Fitting an antibody to a charged, helical site on a DUF4258 protein

How does an antibody grip a surface where hydrophobic side chains lie among glutamates and arginines? It has to cover the nonpolar patches while leaving each nearby charge either a partner or access to water. That is the problem at this largely helical site on our target, a bacterial DUF4258 domain-containing protein.

The target sequence is: MVHRFTEHALRVLEERNILREWVELTIAEPDYEETKPDGTRHYIRSIEAYGSRYLRVVVNERSEPPKIVTVFFDRRVSRRSR

We start from this antibody Fv: VH: EVQLQQSGAELVRPGASVKLSCTTSGFDITDFMIHWVKQRPEQGLEWIGRLFAIIGRAKYDPKFQGKATITVDTSSNTAYLHLSSLTSEDTAVYYCDGQYLLSPMDYWGPGTSVTVSS VL: DIVMTQSPSSLTVTTGEKVTMTCKSSQSLYLSNLNKNYLTWYQQKPGQSPKLLIYWASTRYSGVPDRFTGSGSGTDFTLSISGVQAEDLAVYYCQNTLGWGGTFGAGTKLELK

Modelled complex:
């Protein structure tokens, strides 16, 4: 699948050493997903290779191709994610 | 379809520098990772590094740190490979390889021949 | 850094033969949750740029003949050509494609007798 990245998303990804395969895994097999009021789709997954921390991938799926708006490890996520 | 164009052959002297170009046609370079790959005569492929074009940041194989610098001018859809302090070991064809970030598919340029000769 | 080791360095064959070449990585390229191996095979014919042959270890790129088969997982990968044809004479490279870039193997050269 082709995705674009915002400049912000790539800067965070580069600064935090977020791997391509972690982003792919989170989108393909999320533990949690939600659509926010701003219309973005959020994919959330525990990354075993990084201490099972939760990665959040925020996607604008209205753009063609879809655009990854931001990516970050979200410390507020639990197994009962909203 | 993505097509990459590369600058013409270079004949340079030892100790000089050279700047090679790779231009995307029909598409915005900011959507791409641009890889640079070296191939010495009758030798294998060596990954030099890659650039995230939208942020203008590159990372390099340690073997090429200090030798290679990868930059981009997004307004002209052109990435550059700068090679410094040339020696005979730098005589090679240099390819650019464009790839969308979450895609296994890539697009190779035709290569630029660099000959370092006294 | 991940080291990619290809063998043999060259193969000399007659058209119609089956050939097999290997690629080994110093670290696993397998992501079990996606059932993907981040291993790419390229074909480079004389005087040409490399061309994508197989990605994710076993998926043929569009237009690649089905006589080309990629297999293996983790650290050990194989490219096989059933019924080699003259047009298959090339150097074949594997590449680690984990992360945002990766190293190539040294290549396997396929030649006719």
């Amino acid at each position: 699948m082709v995705h674009r990245f915002t400049e912000h998303a790539l800067r965070v990804l580069e600064e935090r050493n977020i791997l391509r395969e972690w982003v792919e895994l989170t989108i393909a097999e999320p533990d949690y997903e939600e659509t926010k009021p701003d219309g973005t789709r959020h994919y959330i997954r525990s990354i075993e290779a990084y201490g099972s921390r939760y990665l959040r991938v925020v996607v604008n799926e209205r753009s063609e191709p879809p655009k990854i708006v931001t990516v970050f490890f979200d410390r507020r996520v639990s197994r009962r994610s909203r | 379809e993505v097509q990459l164009q590369q600058s013409g052959a270079e004949l340079v002297r030892p100790g000089a520098s050279v700047k090679l170009s790779c231009t995307t046609s029909g598409f915005d370079i900011t959507d791409f990772m641009i890889h640079w790959v070296k191939q010495r005569p009758e030798q294998g492929l060596e990954w030099i590094g890659r650039l995230f074009a939208i942020i203008g940041r590159a990372k390099y194989d340690p073997k090429f740190q200090g030798k290679a610098t990868i930059t981009v001018d997004t307004s002209s859809n052109t990435a550059y490979l700068h090679l410094s302090s040339l020696t005979s070991e730098d005589t090679a064809v240099y390819y650019c390889d464009g790839q969308y970030l979450l895609s296994p598919m890539d697009y190779w340029g035709p290569g630029t021949s660099v000959t370092v000769s006294s | 850094d991940i080291v990619m080791t290809q063998s043999p360095s060259s193969l000399t064959v007659t058209t119609g033969e089956k050939v097999t070449m290997t690629c080994k990585s110093s670290q696993s390229l397998y992501l079990s949750n996606l059932n993907k191996n981040y291993l790419t095979w390229y074909q480079q014919k004389p005087g040409q740029s490399p061309k994508l042959l197989i990605y994710w270890a076993s998926t043929r790129y569009s237009g690649v003949p089905d006589r080309f088969t990629g297999s293996g997982s983790g650290t050990d990968f194989t490219l096989s050509i059933s019924g080699v044809q003259a047009e298959d004479l090339a150097v074949y490279y594997c590449q680690n494609t984990l992360g945002w870039g990766g190293t190539f193997g040294a290549g396997t050269k396929l030649e006719l007798k």

All structures and binding effects here are computed, not measured in a laboratory. HC and LC mark the antibody's heavy and light chains, each numbered sequentially, and residues without a chain label belong to the target.

Our first mutant is HC Arg57Ser/LC Lys36Arg. HC Arg57, in CDR-H2, forms a salt bridge with Glu15 but sits near the like charge of Arg11, while LC Lys36, in CDR-L1, only grazes Glu24. The mutant is predicted to bind more tightly and becomes the current lead. The serine hydrogen-bonds to Glu14, HC Lys59 settles against that same glutamate, and the new arginine forms a salt bridge with Glu24. Less repulsion and better charge pairing may both contribute.

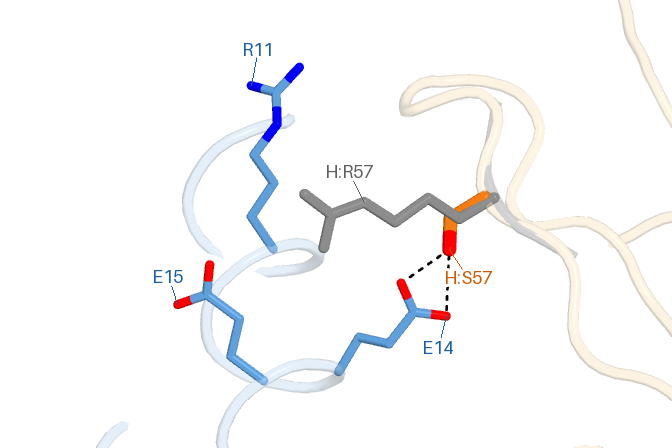
HC Arg57Ser, with the old side chain gray, the new one orange, and target residues Arg11, Glu14 and Glu15 blue. The close-ups each come from a single predicted structure, whose polar contacts are dashed; a bond that most other predictions lack is treated as absent in the text.

Next comes LC Gly99Tyr, in CDR-L3, where the glycine backbone hydrogen-bonds to Arg20 and Glu21. Predicted binding is weaker than for the current lead. The tyrosine rests against Leu19 and Glu21, but the bond to Arg20 disappears, suggesting that a side chain disturbs the backbone's close approach.

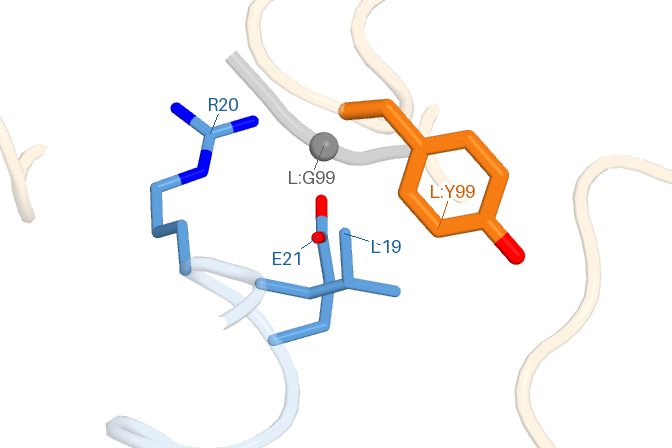
LC Gly99Tyr beside Leu19, Arg20 and Glu21.

Back on the current lead, we try HC Tyr100Val/LC Leu34Tyr/LC Gly99Asp. The original tyrosine touches Val2, the leucine lies against Glu24 and Leu25, and the glycine bonds to Arg20 and Glu21. This mutant is predicted to bind far more weakly. It cannot be placed reliably on the target, so contacts offer no explanation, although an aspartate near Glu21 could be repelled.

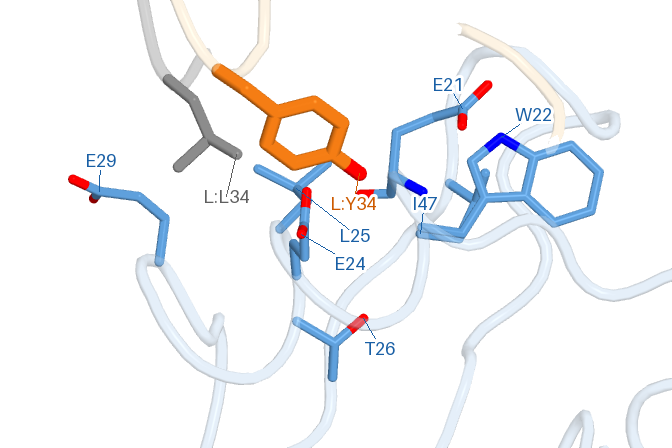
LC Leu34Tyr laid onto the earlier design's pose, near Glu21, Glu24, Leu25 and Glu29.

LC Arg36Asn replaces only the arginine that pairs with Glu24. The prediction is weaker binding. Asparagine makes no lasting contact, and LC Leu34 also loses Glu24. The arginine's reach and positive charge therefore seem useful in their own right, and it stays.

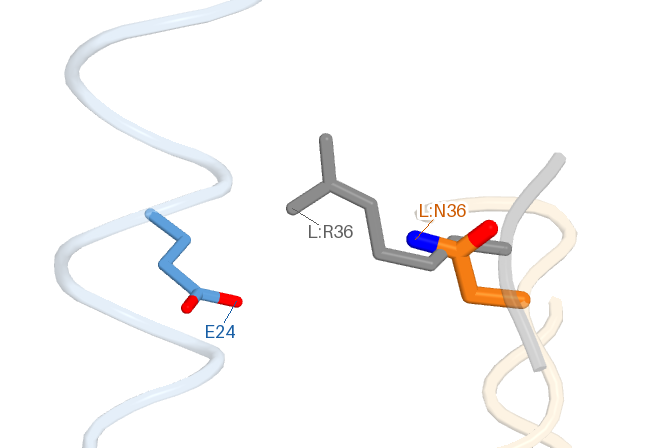
LC Arg36Asn with Glu24.

Now consider HC Leu102Phe, in CDR-H3, where leucine nestles among His3, Phe5, Arg20 and Val23. The result is predicted to bind much more weakly. The ring keeps those neighbors and adds Met1, Glu24 and Ile68, while HC Ile54 loses Leu10. The added contacts do not explain such a drop; perhaps the bulk shifts the fit elsewhere.

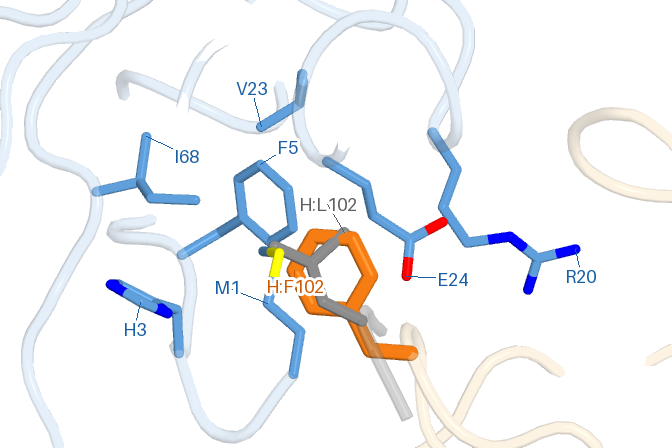
HC Leu102Phe among Met1, His3, Phe5, Arg20, Val23, Glu24 and Ile68.

HC Ile54Leu moves the branch point of a CDR-H2 side chain that touches Glu7 and Leu10. This mutant is predicted to bind more tightly, and we carry it forward as the current lead. Leucine keeps both neighbors and also reaches Thr6. With size unchanged, a better matching shape is the likely reason.

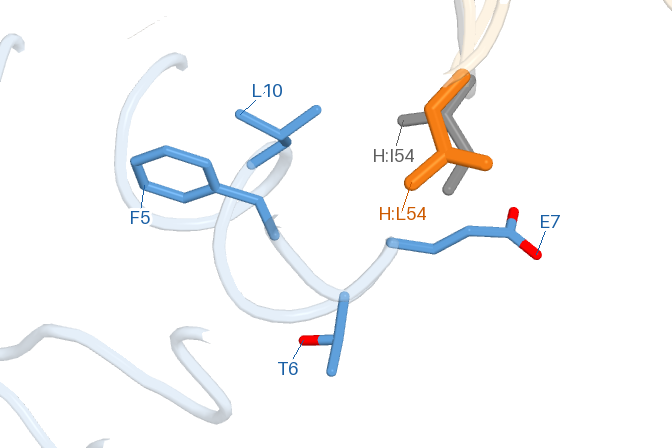
HC Ile54Leu beside Phe5, Thr6, Glu7 and Leu10.

In HC Ile55Trp/HC Gln99Arg/HC Leu102Tyr, we replace an isoleucine lying against Glu7, Leu10 and Arg11, a glutamine skimming Arg20, and the leucine contacting His3, Phe5 and Val23. Computed binding weakens sharply. No dependable pose emerges, so crowding by the larger side chains is only a guess.

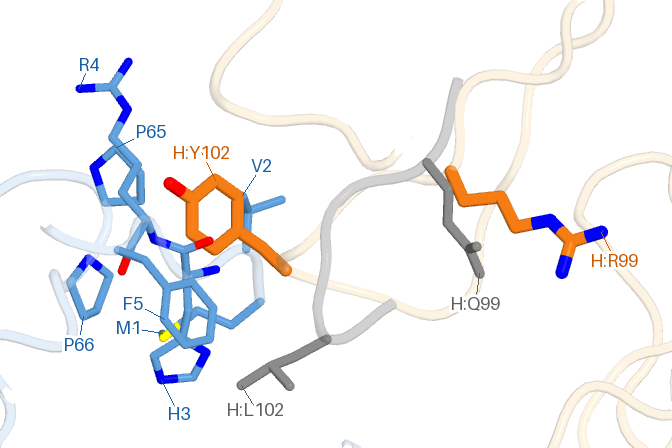
HC Leu102Tyr and HC Gln99Arg laid onto the earlier design's pose, near Met1 through Phe5, Pro65 and Pro66.

HC Phe52His changes the CDR-H2 ring that covers Leu10 and Glu14. The mutant is predicted to bind far more weakly. Histidine retains only Leu10, HC Leu102 loses His3 and Val23, and LC Tyr38 loses its hydrogen bond to Glu24. A smaller, more polar ring probably seats the whole interface less well.

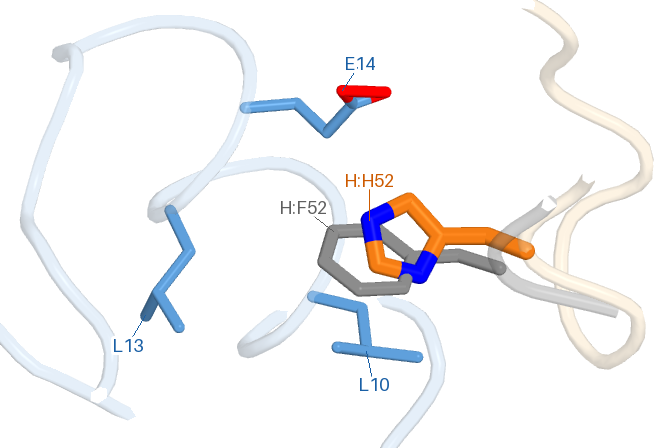
HC Phe52His with Leu10, Leu13 and Glu14.

We turn to HC Arg50Asn/HC Ser57Thr/HC Ser103Asp. The first two positions hold Glu14, by a salt bridge and a hydrogen bond respectively, and the third brushes Arg20. Much weaker binding is predicted. Both bonds to Glu14 vanish, and the aspartate gains no salt bridge with Arg20. Releasing Glu14 is a plausible cause, though no replacement is tested alone.

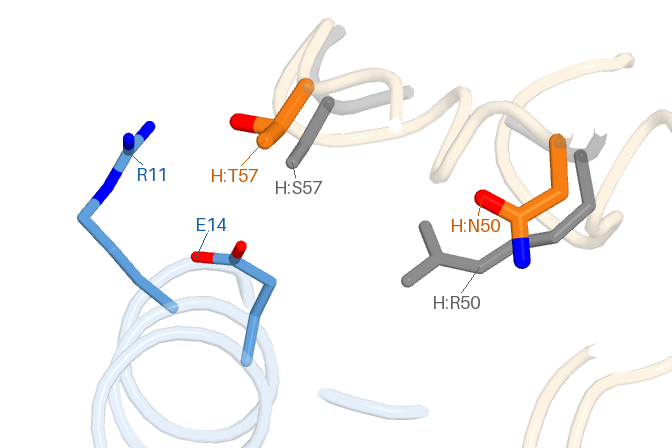
HC Ser57Thr and HC Arg50Asn near Arg11 and Glu14.

HC Leu54Val/LC Leu31Pro/LC Leu34Asp exchanges three leucines. The first touches Thr6, Glu7 and Leu10, the second grazes Glu21, and the third meets Glu24 and Leu25. This combination is predicted to bind far more weakly. Valine keeps only Leu10 and aspartate only Leu25, while proline still grazes Glu21. Shorter reach and an acid beside Glu24 may both be costly.

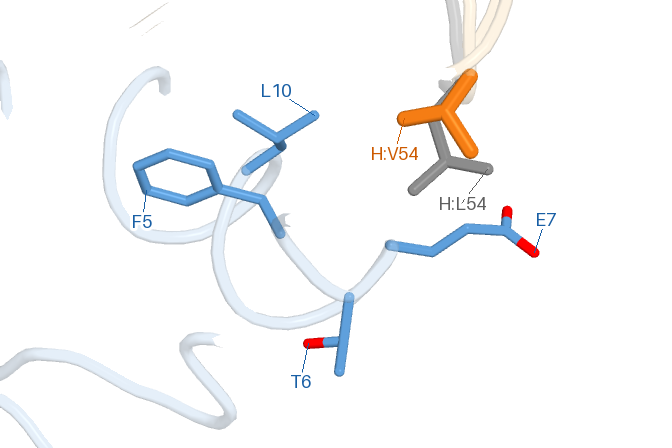
HC Leu54Val beside Phe5, Thr6, Glu7 and Leu10.

With LC Thr97Asn/LC Gly99Ile we return to CDR-L3, where both backbones bond to Arg20 and the glycine's also to Glu21. Predicted binding falls steeply. Asparagine adds a hydrogen bond to Arg20, but isoleucine loses the glycine's backbone bonds. Together with the tyrosine and aspartate mutants, this suggests that LC position 99 has little room for a side chain.

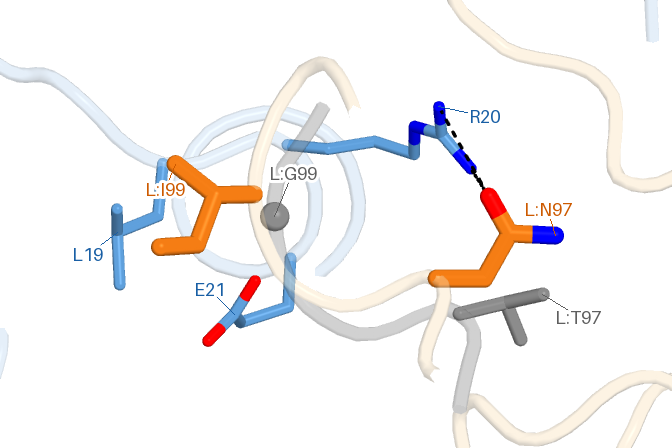
LC Gly99Ile and LC Thr97Asn beside Leu19, Arg20 and Glu21.

HC Leu101Gln/LC Leu34Pro/LC Arg36His alters a leucine on Phe5 and Leu10, another on Glu24 and Leu25, and the arginine paired with Glu24. It is predicted to bind much more weakly. Glutamine keeps only Phe5, and Glu24 loses its contacts with LC positions 34 and 36 and its hydrogen bond from LC Tyr38. Stripping that glutamate of partners probably contributes.

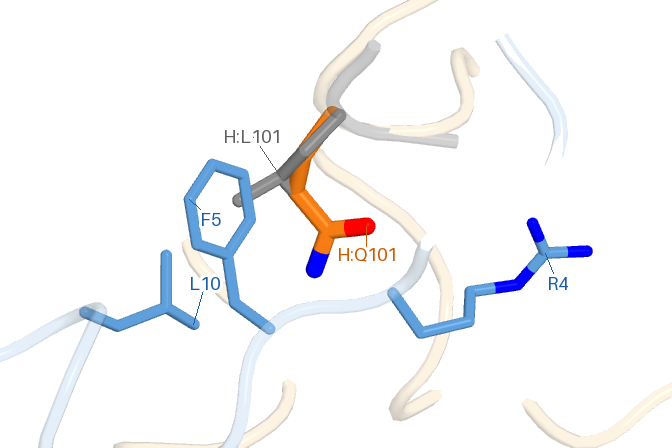
HC Leu101Gln with Arg4, Phe5 and Leu10.

HC Leu54Trp/HC Ile55Phe puts rings in place of the aliphatic pair spanning Thr6, Glu7, Leu10 and Arg11. Modelled binding is far weaker. Of that pair's contacts only Thr6 is lost, which hardly explains so large an effect. Rigid rings may fit this helix poorly.

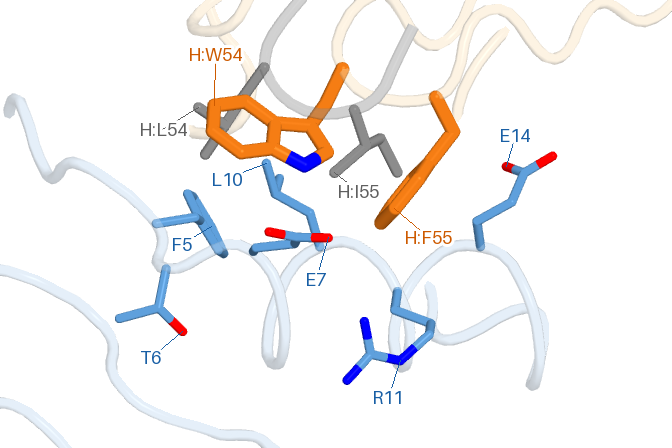
HC Ile55Phe and HC Leu54Trp near Thr6, Glu7, Leu10 and Arg11.

HC Phe52Arg places a positive charge where the ring meets Leu10 and Glu14. The mutant is predicted to bind far more weakly. Arginine does form a salt bridge with Glu14, but HC Leu102 loses Val23, and LC Trp100 loses Leu19 and its hydrogen bond to the Ile18 backbone. As with histidine, the nonpolar ring seems to provide support that a polar substitute cannot.

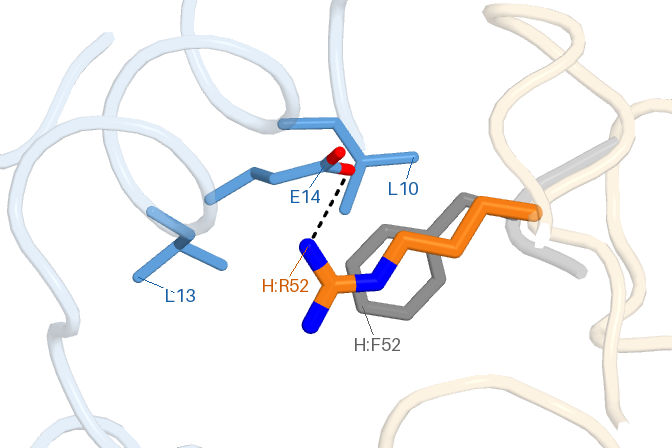
HC Phe52Arg with Leu10, Leu13 and Glu14.

Still building on the lead that gained HC Leu54, we try HC Phe32Leu/HC Met105Ile/LC Asn33Gly. Neither heavy-chain residue touches the target consistently, and the CDR-L1 asparagine rests on Leu25. This mutant is predicted to bind more tightly and becomes the current lead. Glycine merely skims Leu25, Glu29 and Arg45, LC Leu31 closes onto Glu21, and HC Leu101 loses Leu10. These contacts do not clearly explain the gain, which may reflect how the loops settle.

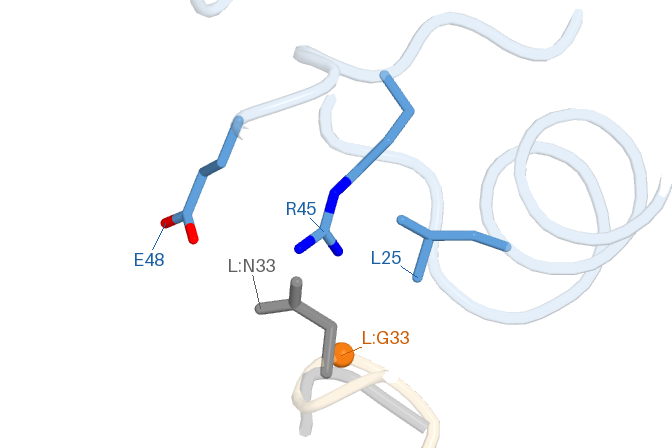
LC Asn33Gly near Leu25, Arg45 and Glu48.

That mutant is the best overall, predicted to bind far more tightly than the starting antibody. It carries HC Phe32Leu/HC Ile54Leu/HC Arg57Ser/HC Met105Ile/LC Asn33Gly/LC Lys36Arg.

Its sequence is: VH: EVQLQQSGAELVRPGASVKLSCTTSGFDITDLMIHWVKQRPEQGLEWIGRLFALIGSAKYDPKFQGKATITVDTSSNTAYLHLSSLTSEDTAVYYCDGQYLLSPIDYWGPGTSVTVSS VL: DIVMTQSPSSLTVTTGEKVTMTCKSSQSLYLSGLNRNYLTWYQQKPGQSPKLLIYWASTRYSGVPDRFTGSGSGTDFTLSISGVQAEDLAVYYCQNTLGWGGTFGAGTKLELK

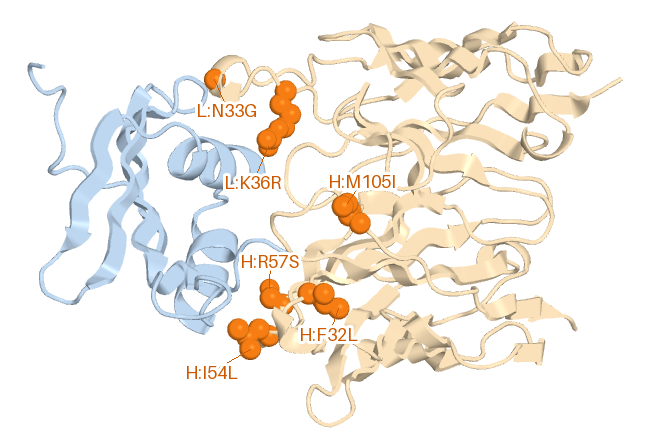
The final complex, with the target pale blue, the antibody pale orange, and side chains that differ from the start as orange spheres.

So what does this target want? On its nonpolar patches, the predictions favor medium-sized aliphatic side chains: HC Leu54 and HC Ile55 around Leu10, HC Leu101 and HC Leu102 at Phe5, and LC Leu34 at Leu25. They also favor keeping the ring of HC Phe52.

For its charges, they favor well-placed partners: HC Arg50 and HC Ser57 for Glu14, LC Arg36 and LC Tyr38 for Glu24, and the backbone of LC Gly99 for Arg20 and Glu21. HC Asp31 pairs with Arg4 and LC Trp100 covers Leu13 and Leu19, though neither is varied here.

The predictions argue against a ring at HC position 102, a polar residue at HC position 52 and a side chain at LC position 99. Less directly, they disfavor rings at HC positions 54 and 55 and acids beside the target's glutamates. An extra contact is no sign of tighter predicted binding when it comes at the expense of the surrounding fit.